The binder covers a surface of a Pasteurellaceae pseudouridine synthase built mostly from β-strands and their connecting loops, where hydrophobic side chains lie among polar and charged ones. It is an 88-residue minibinder with two short strands and three helices. All structures and binding outcomes here come from computation, and none has been measured.

Target sequence: MKKYLSLIMALLAMNAIANTVMPVTPSAPIIYLSTVDTSGNILKSLNTTIYSVSNAKLNLCWEVAGMPLSAQNNVVEVMTGPERFTVIGDNNSSVDADKSGKVYTIKQVAAPAINNEFIRRCWKFDKNDPLGEYKLDVDVNGVSFPTRTFTLIK

Starting binder: MTPENYPVDLPNAKGYNLDNVFNPKAYQKLSPEEKRDAARMFIRQLQAYERDLASGKLKLSPEDRAEADELFRKGIEFFRKYPPPLPQ

In the starting model, the binder's first strand makes backbone hydrogen bonds to the target's Thr86, Ile88 and Lys124. Its second strand lies near the target's Ile42 and Ser45, and its second helix crosses the target's Ile30, Tyr32 and Phe118. Each mutant carries one change to the current lead, the best design so far, which at first is the starting binder.

## Position 48

Would Ala48→Leu make the binder better?

Result: Probably not; it is predicted to be worse. Ala48, in the second helix, rests against the target's Phe118. Leucine keeps that contact and reaches the target's Glu117, but the binder's Arg44 loses its hydrogen bond to the target's Ser27. The larger side chain may disturb how the helix sits, so alanine stays.

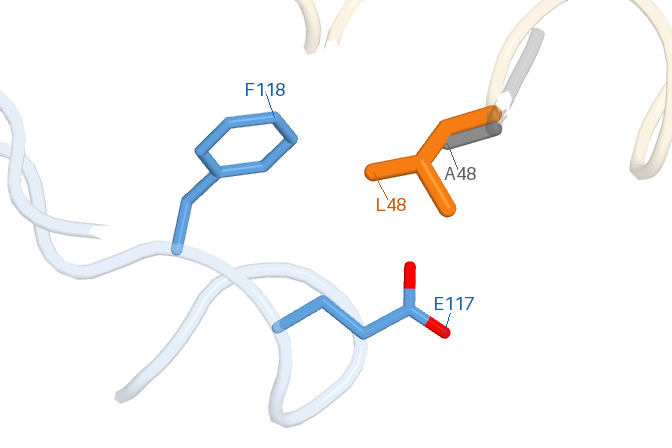
Ala48→Leu beside the target's Glu117 and Phe118, with the old side chain in gray, the new one in orange and target residues in blue. Only one of the repeated predictions is pictured each time, with dashes for its possible hydrogen bonds; the text goes by what most predictions agree on, which may be fewer bonds.

## Position 5

Is binding to the target diminished in the Asn5→Phe mutant?

Result: Yes, the prediction is that it is diminished. Asn5, in the loop after the first strand, hydrogen-bonds to the target's Asp90. Phenylalanine cannot make that bond and finds no lasting contact, while the binder's Asn17 and Leu18 also lose their hold on the target. This site seems to need a polar group.

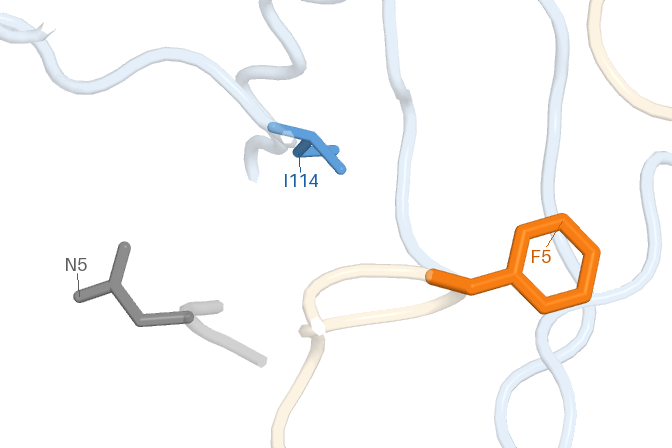
Asn5→Phe near the target's Ile114, with the old binder superimposed on the new pose.

## Position 20

Does the Asn20→Leu mutant bind more tightly or more loosely than the current lead?

Result: More tightly, according to the model. In the second strand, both asparagine and leucine only graze the target's Ser45, so the contacts do not explain the gain. Leucine generally suits a β-strand better than asparagine, which may help. This mutant becomes the current lead.

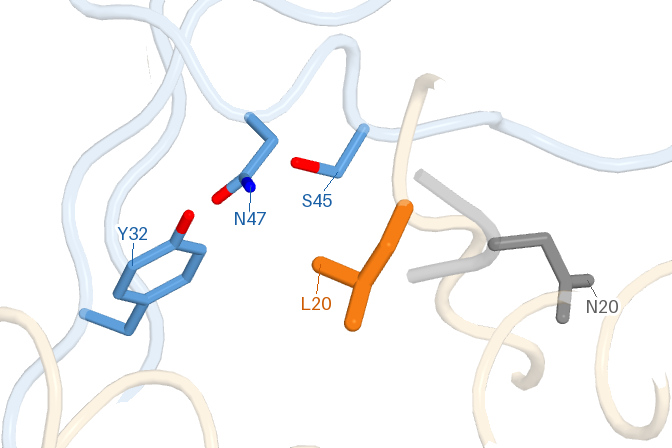
Asn20→Leu with the target's Tyr32, Ser45 and Asn47.

## Position 18

Claim: the Leu18→Met mutant is a better binder than the current lead. Agree or disagree?

Result: Disagree; its predicted binding is far worse. Leu18, also in the second strand, has no steady target contact in the current lead. Methionine packs against the target's Ile42 and makes backbone hydrogen bonds to Leu43 and Ser45, while the binder's Arg44 loses its bond to the target's Ser27. The contacts hardly account for so large a drop, and they show that added contacts need not mean a better design.

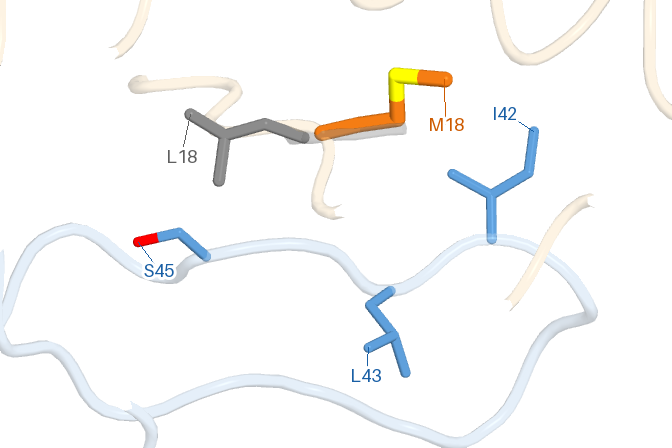
Leu18→Met with the target's Ile42, Leu43 and Ser45.

## Position 44

Would Arg44→Leu improve the binder?

Result: Probably not; the model rates it worse. From the second helix, Arg44 packs against the target's Phe118 and hydrogen-bonds to Ser27. Leucine keeps only the packing, although the binder's Leu18 gains backbone bonds to the target's Leu43 and Ser45. Arginine's long, charged side chain may offer something that packing alone cannot replace.

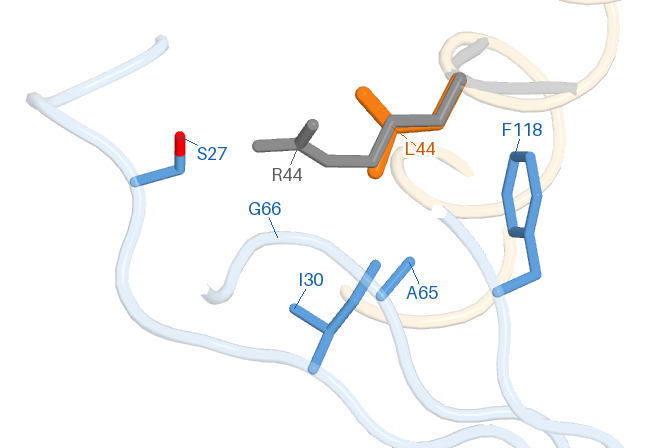
Arg44→Leu among the target's Ser27, Ile30, Ala65, Gly66 and Phe118.

## Position 17

Does Asn17→Gly diminish binding to the target?

Result: Yes, computed binding is greatly diminished. Asn17 has no persistent target contact in the current lead, and glycine only brushes the target's Ile42 and Leu43. With no contact lost, a plausible cause is that glycine's flexible backbone loosens the binder's second strand.

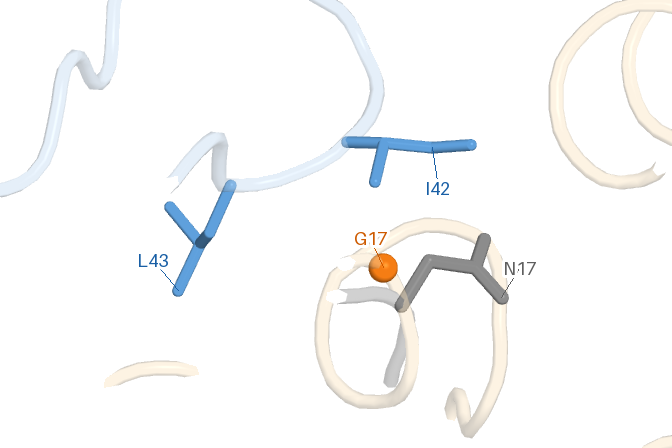
Asn17→Gly beside the target's Ile42 and Leu43.

## Position 8

Compared with the current lead, does the Val8→Asp mutant bind more tightly or more loosely?

Result: Much more loosely, the model predicts. Val8, a loop residue, sits against the target's Pro112, Ala113 and Ile114, whereas aspartate touches only Pro112. The binder also loses hydrogen bonds from Asn5 to the target's Arg121 and from Arg44 to the target's Ser27, along with Ile76's packing on the target's Ala10. A charge is probably costly against this nonpolar patch.

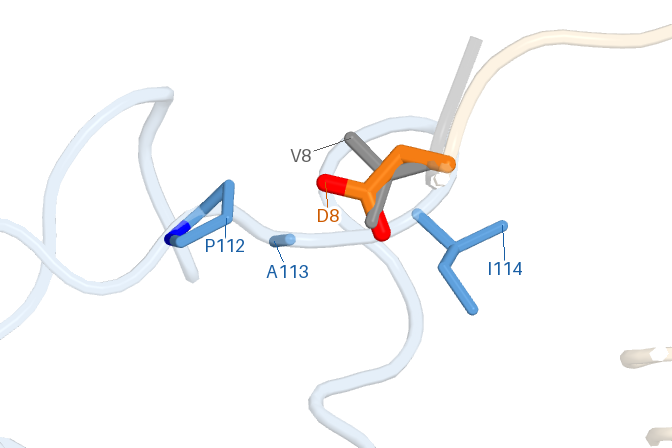
Val8→Asp with the target's Pro112, Ala113 and Ile114.

## Position 49

Claim: Tyr49→Phe gives a better binder than the current lead. Agree or disagree?

Result: Disagree; it is expected to bind far worse. Neither residue holds a target contact from this position in the second helix. Elsewhere, the binder's Ile76 leaves the target's Ala10 and Met14, and the binder's Ile43 meets the target's Met22. The missing hydroxyl may matter to the binder's own structure, but the contacts do not settle it.

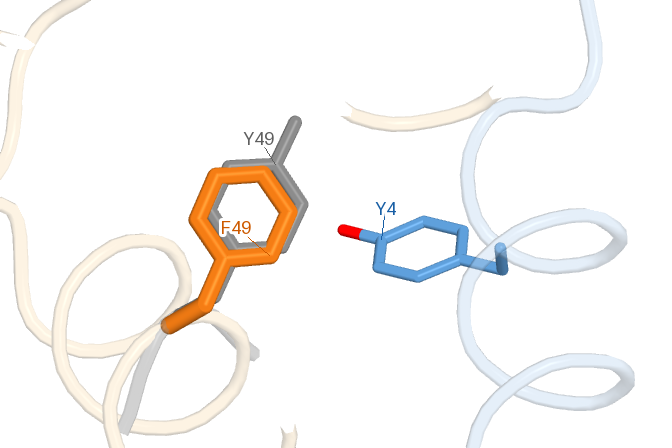
Tyr49→Phe with the target's Tyr4.

## Position 64

Would Asp64→Glu make for a better binder?

Result: Probably not; it looks worse in the model. Asp64, in the third helix, both touches and hydrogen-bonds to the target's Asn41. Glutamate keeps the touch without the bond, and the binder's Ile76 slips off the target's Met14. The charge is the same, so the extra methylene likely puts the carboxylate out of position.

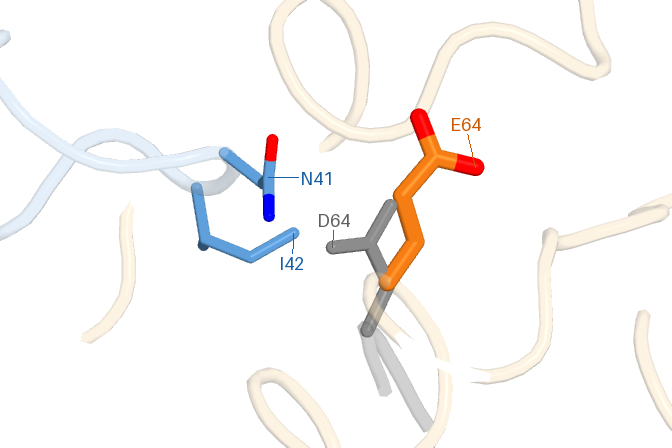
Asp64→Glu beside the target's Asn41 and Ile42.

## Position 76

Is binding diminished in the Ile76→Tyr mutant?

Result: Yes, modelled binding is diminished. Ile76, in the third helix, lies against Ala10 and Met14 near the target's N-terminus, while tyrosine meets the target's Ile17 instead. The binder's Phe22 and Asp69 pick up contacts with the target's Asn47 and Leu7, respectively, but its Arg44 loses the bond to the target's Ser27. The bulky ring seems to rearrange the packing without benefit.

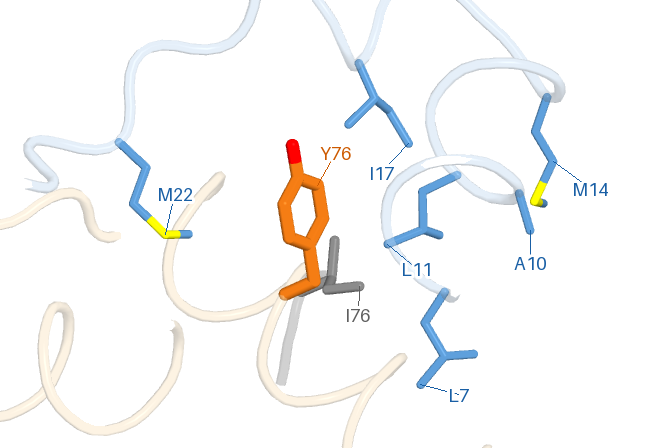
Ile76→Tyr with the target's Leu7, Ala10, Leu11, Met14, Ile17 and Met22.

## Position 19

Does the Asp19→Ile mutant hold the target more tightly or more loosely than the current lead does?

Result: More tightly, by prediction. Asp19 only skims the target's Lys44 and Ser45. Isoleucine packs against the target's Ile42 and makes backbone hydrogen bonds to Leu43 and Ser45. Its neighbours settle in too, the binder's Leu18 on the target's Leu43 and Leu20 on the target's Tyr32 and Ser45, though the binder's Lys14 loses a backbone bond to the target's Arg120.

Isoleucine is β-branched and favors an extended backbone, which probably helps the two strands pair. This mutant, carrying Leu20 and Ile19, becomes the current lead.

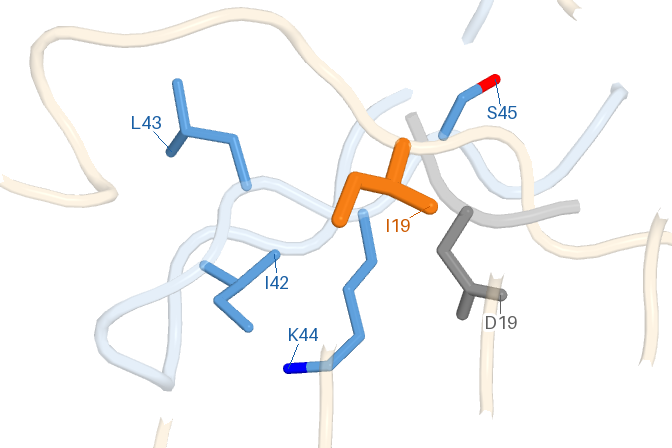
Asp19→Ile along the target's Ile42, Leu43, Lys44 and Ser45.

## Position 34

Claim: the Glu34→Tyr mutant outdoes the current lead. Agree or disagree?

Result: Disagree; predicted binding is about equal. Glu34, in the second helix, makes only glancing contact with the target's Tyr32 and Arg148. Tyrosine packs against the target's Thr49 and Arg148 and hydrogen-bonds to the backbone of Thr149, while the binder's Asp52 gains a bond to the target's Asn115. These additions bring no clear benefit, and glutamate stays.

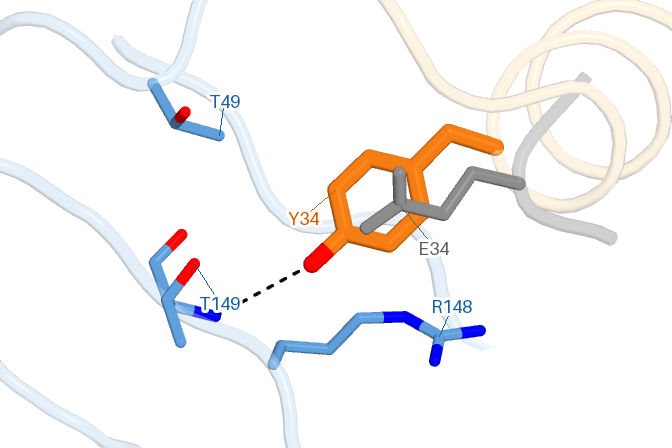
Glu34→Tyr with the target's Thr49, Arg148 and Thr149.

## Position 46

Would Leu46→Ile make the binder better?

Result: Probably not; the prediction looks unchanged. Neither isomer keeps a target contact from this position in the second helix, although the binder's Asp52 again gains its bond to the target's Asn115. The site appears to tolerate either shape, and leucine is retained.

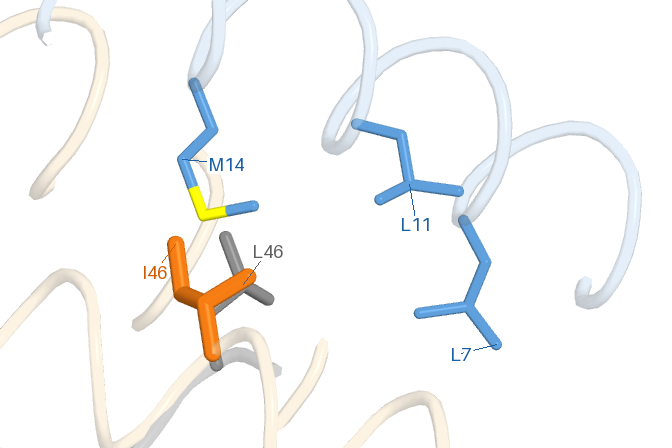
Leu46→Ile with the target's Leu7, Leu11 and Met14.

## Position 42

Is binding to the target diminished by Phe42→Leu?

Result: No, computed binding is about the same. Phe42, in the second helix, has no lasting target contact, and leucine just grazes the target's Met14. The binder's Gly15, Glu34 and Arg36 gain contacts with the target's Arg120, Arg148 and Met22, respectively. A smaller hydrophobic residue seems acceptable but offers no advantage, so the current lead stands.

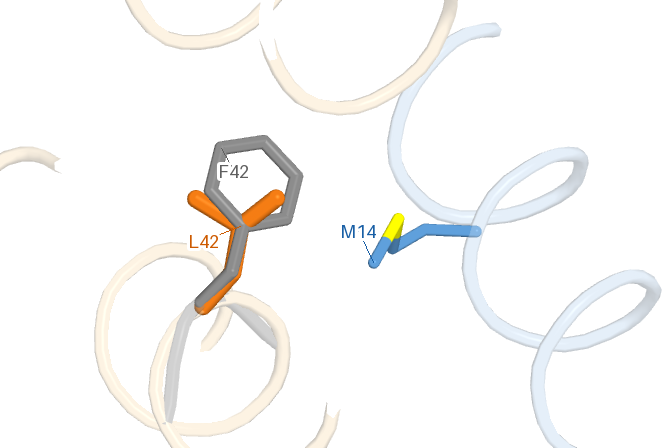
Phe42→Leu near the target's Met14.

## Position 17 again

Does the Asn17→Leu mutant bind more tightly or more loosely than the current lead?

Result: More tightly, the model suggests. In the current lead, Asn17 touches the target's Phe118. Leucine instead packs against the target's Ile42 and makes a backbone hydrogen bond to Leu43, extending the strand pairing. The preceding binder loop shifts too: Gly15 bonds to the target's Asn41 and Arg120, Tyr16 bonds to the target's Asn115, and Lys14 gives up bonds to the target's Gly40 and Asn41. The binder's Asp52 also no longer sits close to the like charge of the target's Glu117.

Together with the earlier glycine result, this suggests that the position benefits from a hydrophobic side chain that steadies the strand. The mutant becomes the current lead.

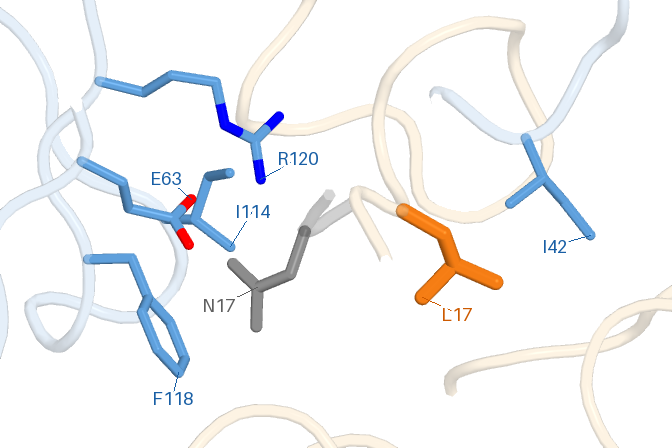
Asn17→Leu among the target's Ile42, Glu63, Ile114, Phe118 and Arg120.

## Position 44 again

Claim: the Arg44→Gln mutant binds better than the current lead. Agree or disagree?

Result: Disagree; it is predicted to be far worse. Arg44 packs against the target's Phe118, but with glutamine the model cannot place the binder reliably, so no new contacts can be read. Leucine and glutamine are both shorter and uncharged, which points to arginine's reach or charge. The Ser27 bond cannot be the whole explanation, because the current lead already lacks it.

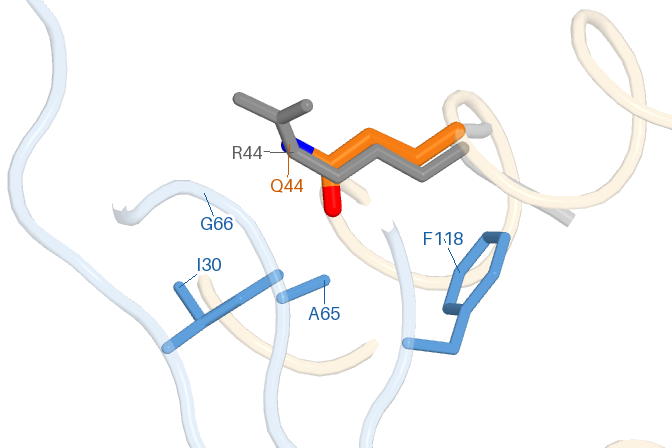
Arg44→Gln with the target's Ile30, Ala65, Gly66 and Phe118, the mutant superimposed on the earlier design's pose.

## Position 33

Would Glu33→Phe improve the binder?

Result: Probably not; it is modelled as worse. In the second helix, neither Glu33 nor phenylalanine holds a steady target contact. The binder's Gly15 loses its backbone bond to the target's Asn41, while its Lys14 and Leu18 gain packing on the target's Leu43 and Ser45. The cause is unclear, though a hydrophobic ring with no partner may be a poor trade for glutamate.

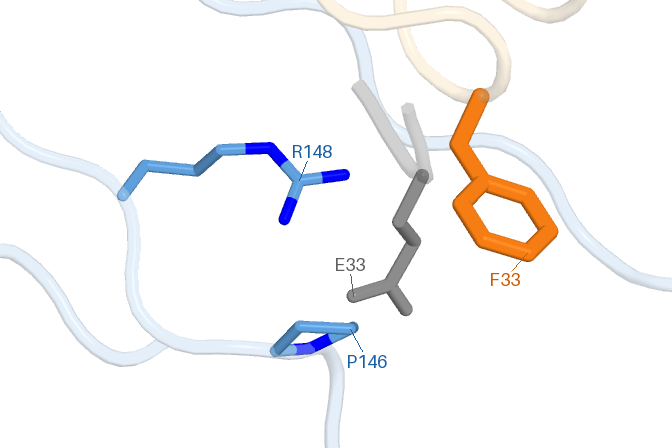
Glu33→Phe near the target's Pro146 and Arg148.

## What the target favors

The best design carries Asn17→Leu/Asp19→Ile/Asn20→Leu. It is predicted to bind far better than the starting binder, and its interface is modelled with confidence.

Final binder: MTPENYPVDLPNAKGYLLILVFNPKAYQKLSPEEKRDAARMFIRQLQAYERDLASGKLKLSPEDRAEADELFRKGIEFFRKYPPPLPQ

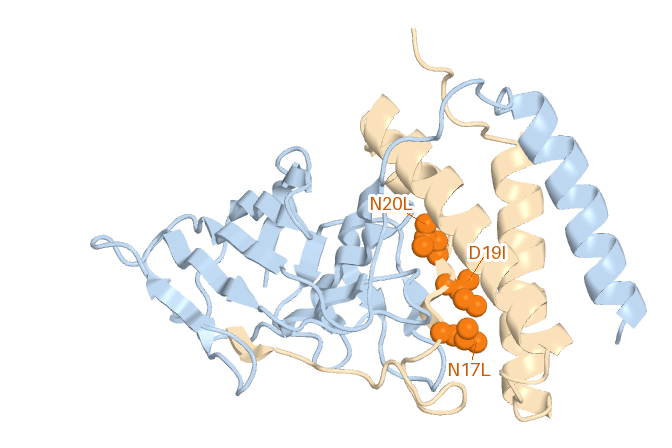
The final complex, with the target in pale blue, the binder in pale orange and the side chains that differ from the start as orange spheres.

The predictions favor a hydrophobic second strand paired with the target's Asn41–Ser45 stretch. The binder's Leu17 and Ile19 pack on the target's Ile42, Leu18 on Val36, Leu43 and Arg120, and Leu20 on Tyr32 and Ser45. The binder's first strand and Met41, which lies among the target's Ile30, Tyr32 and Phe118, also carry the interface, though neither was varied.

Elsewhere, the models prefer a nonpolar Val8 against the target's Pro112 and Ile114, and a long, charged Arg44 and small Ala48 against its Phe118. They also prefer short hydrogen-bonding side chains at binder positions 5 and 64, with Asn5 facing the target's Asp90 and Arg121 and Asp64 facing its Asn41. Binder positions 34, 42 and 46 tolerate the changes tried.

The predictions argue against glycine at binder position 17, methionine at 18, a negative charge at 8, aromatic rings at 5, 33 or 76, and removing Tyr49's hydroxyl. Extra contacts alone are no guarantee: every predicted gain here comes from replacing asparagine or aspartate in the second strand with a branched hydrophobic residue.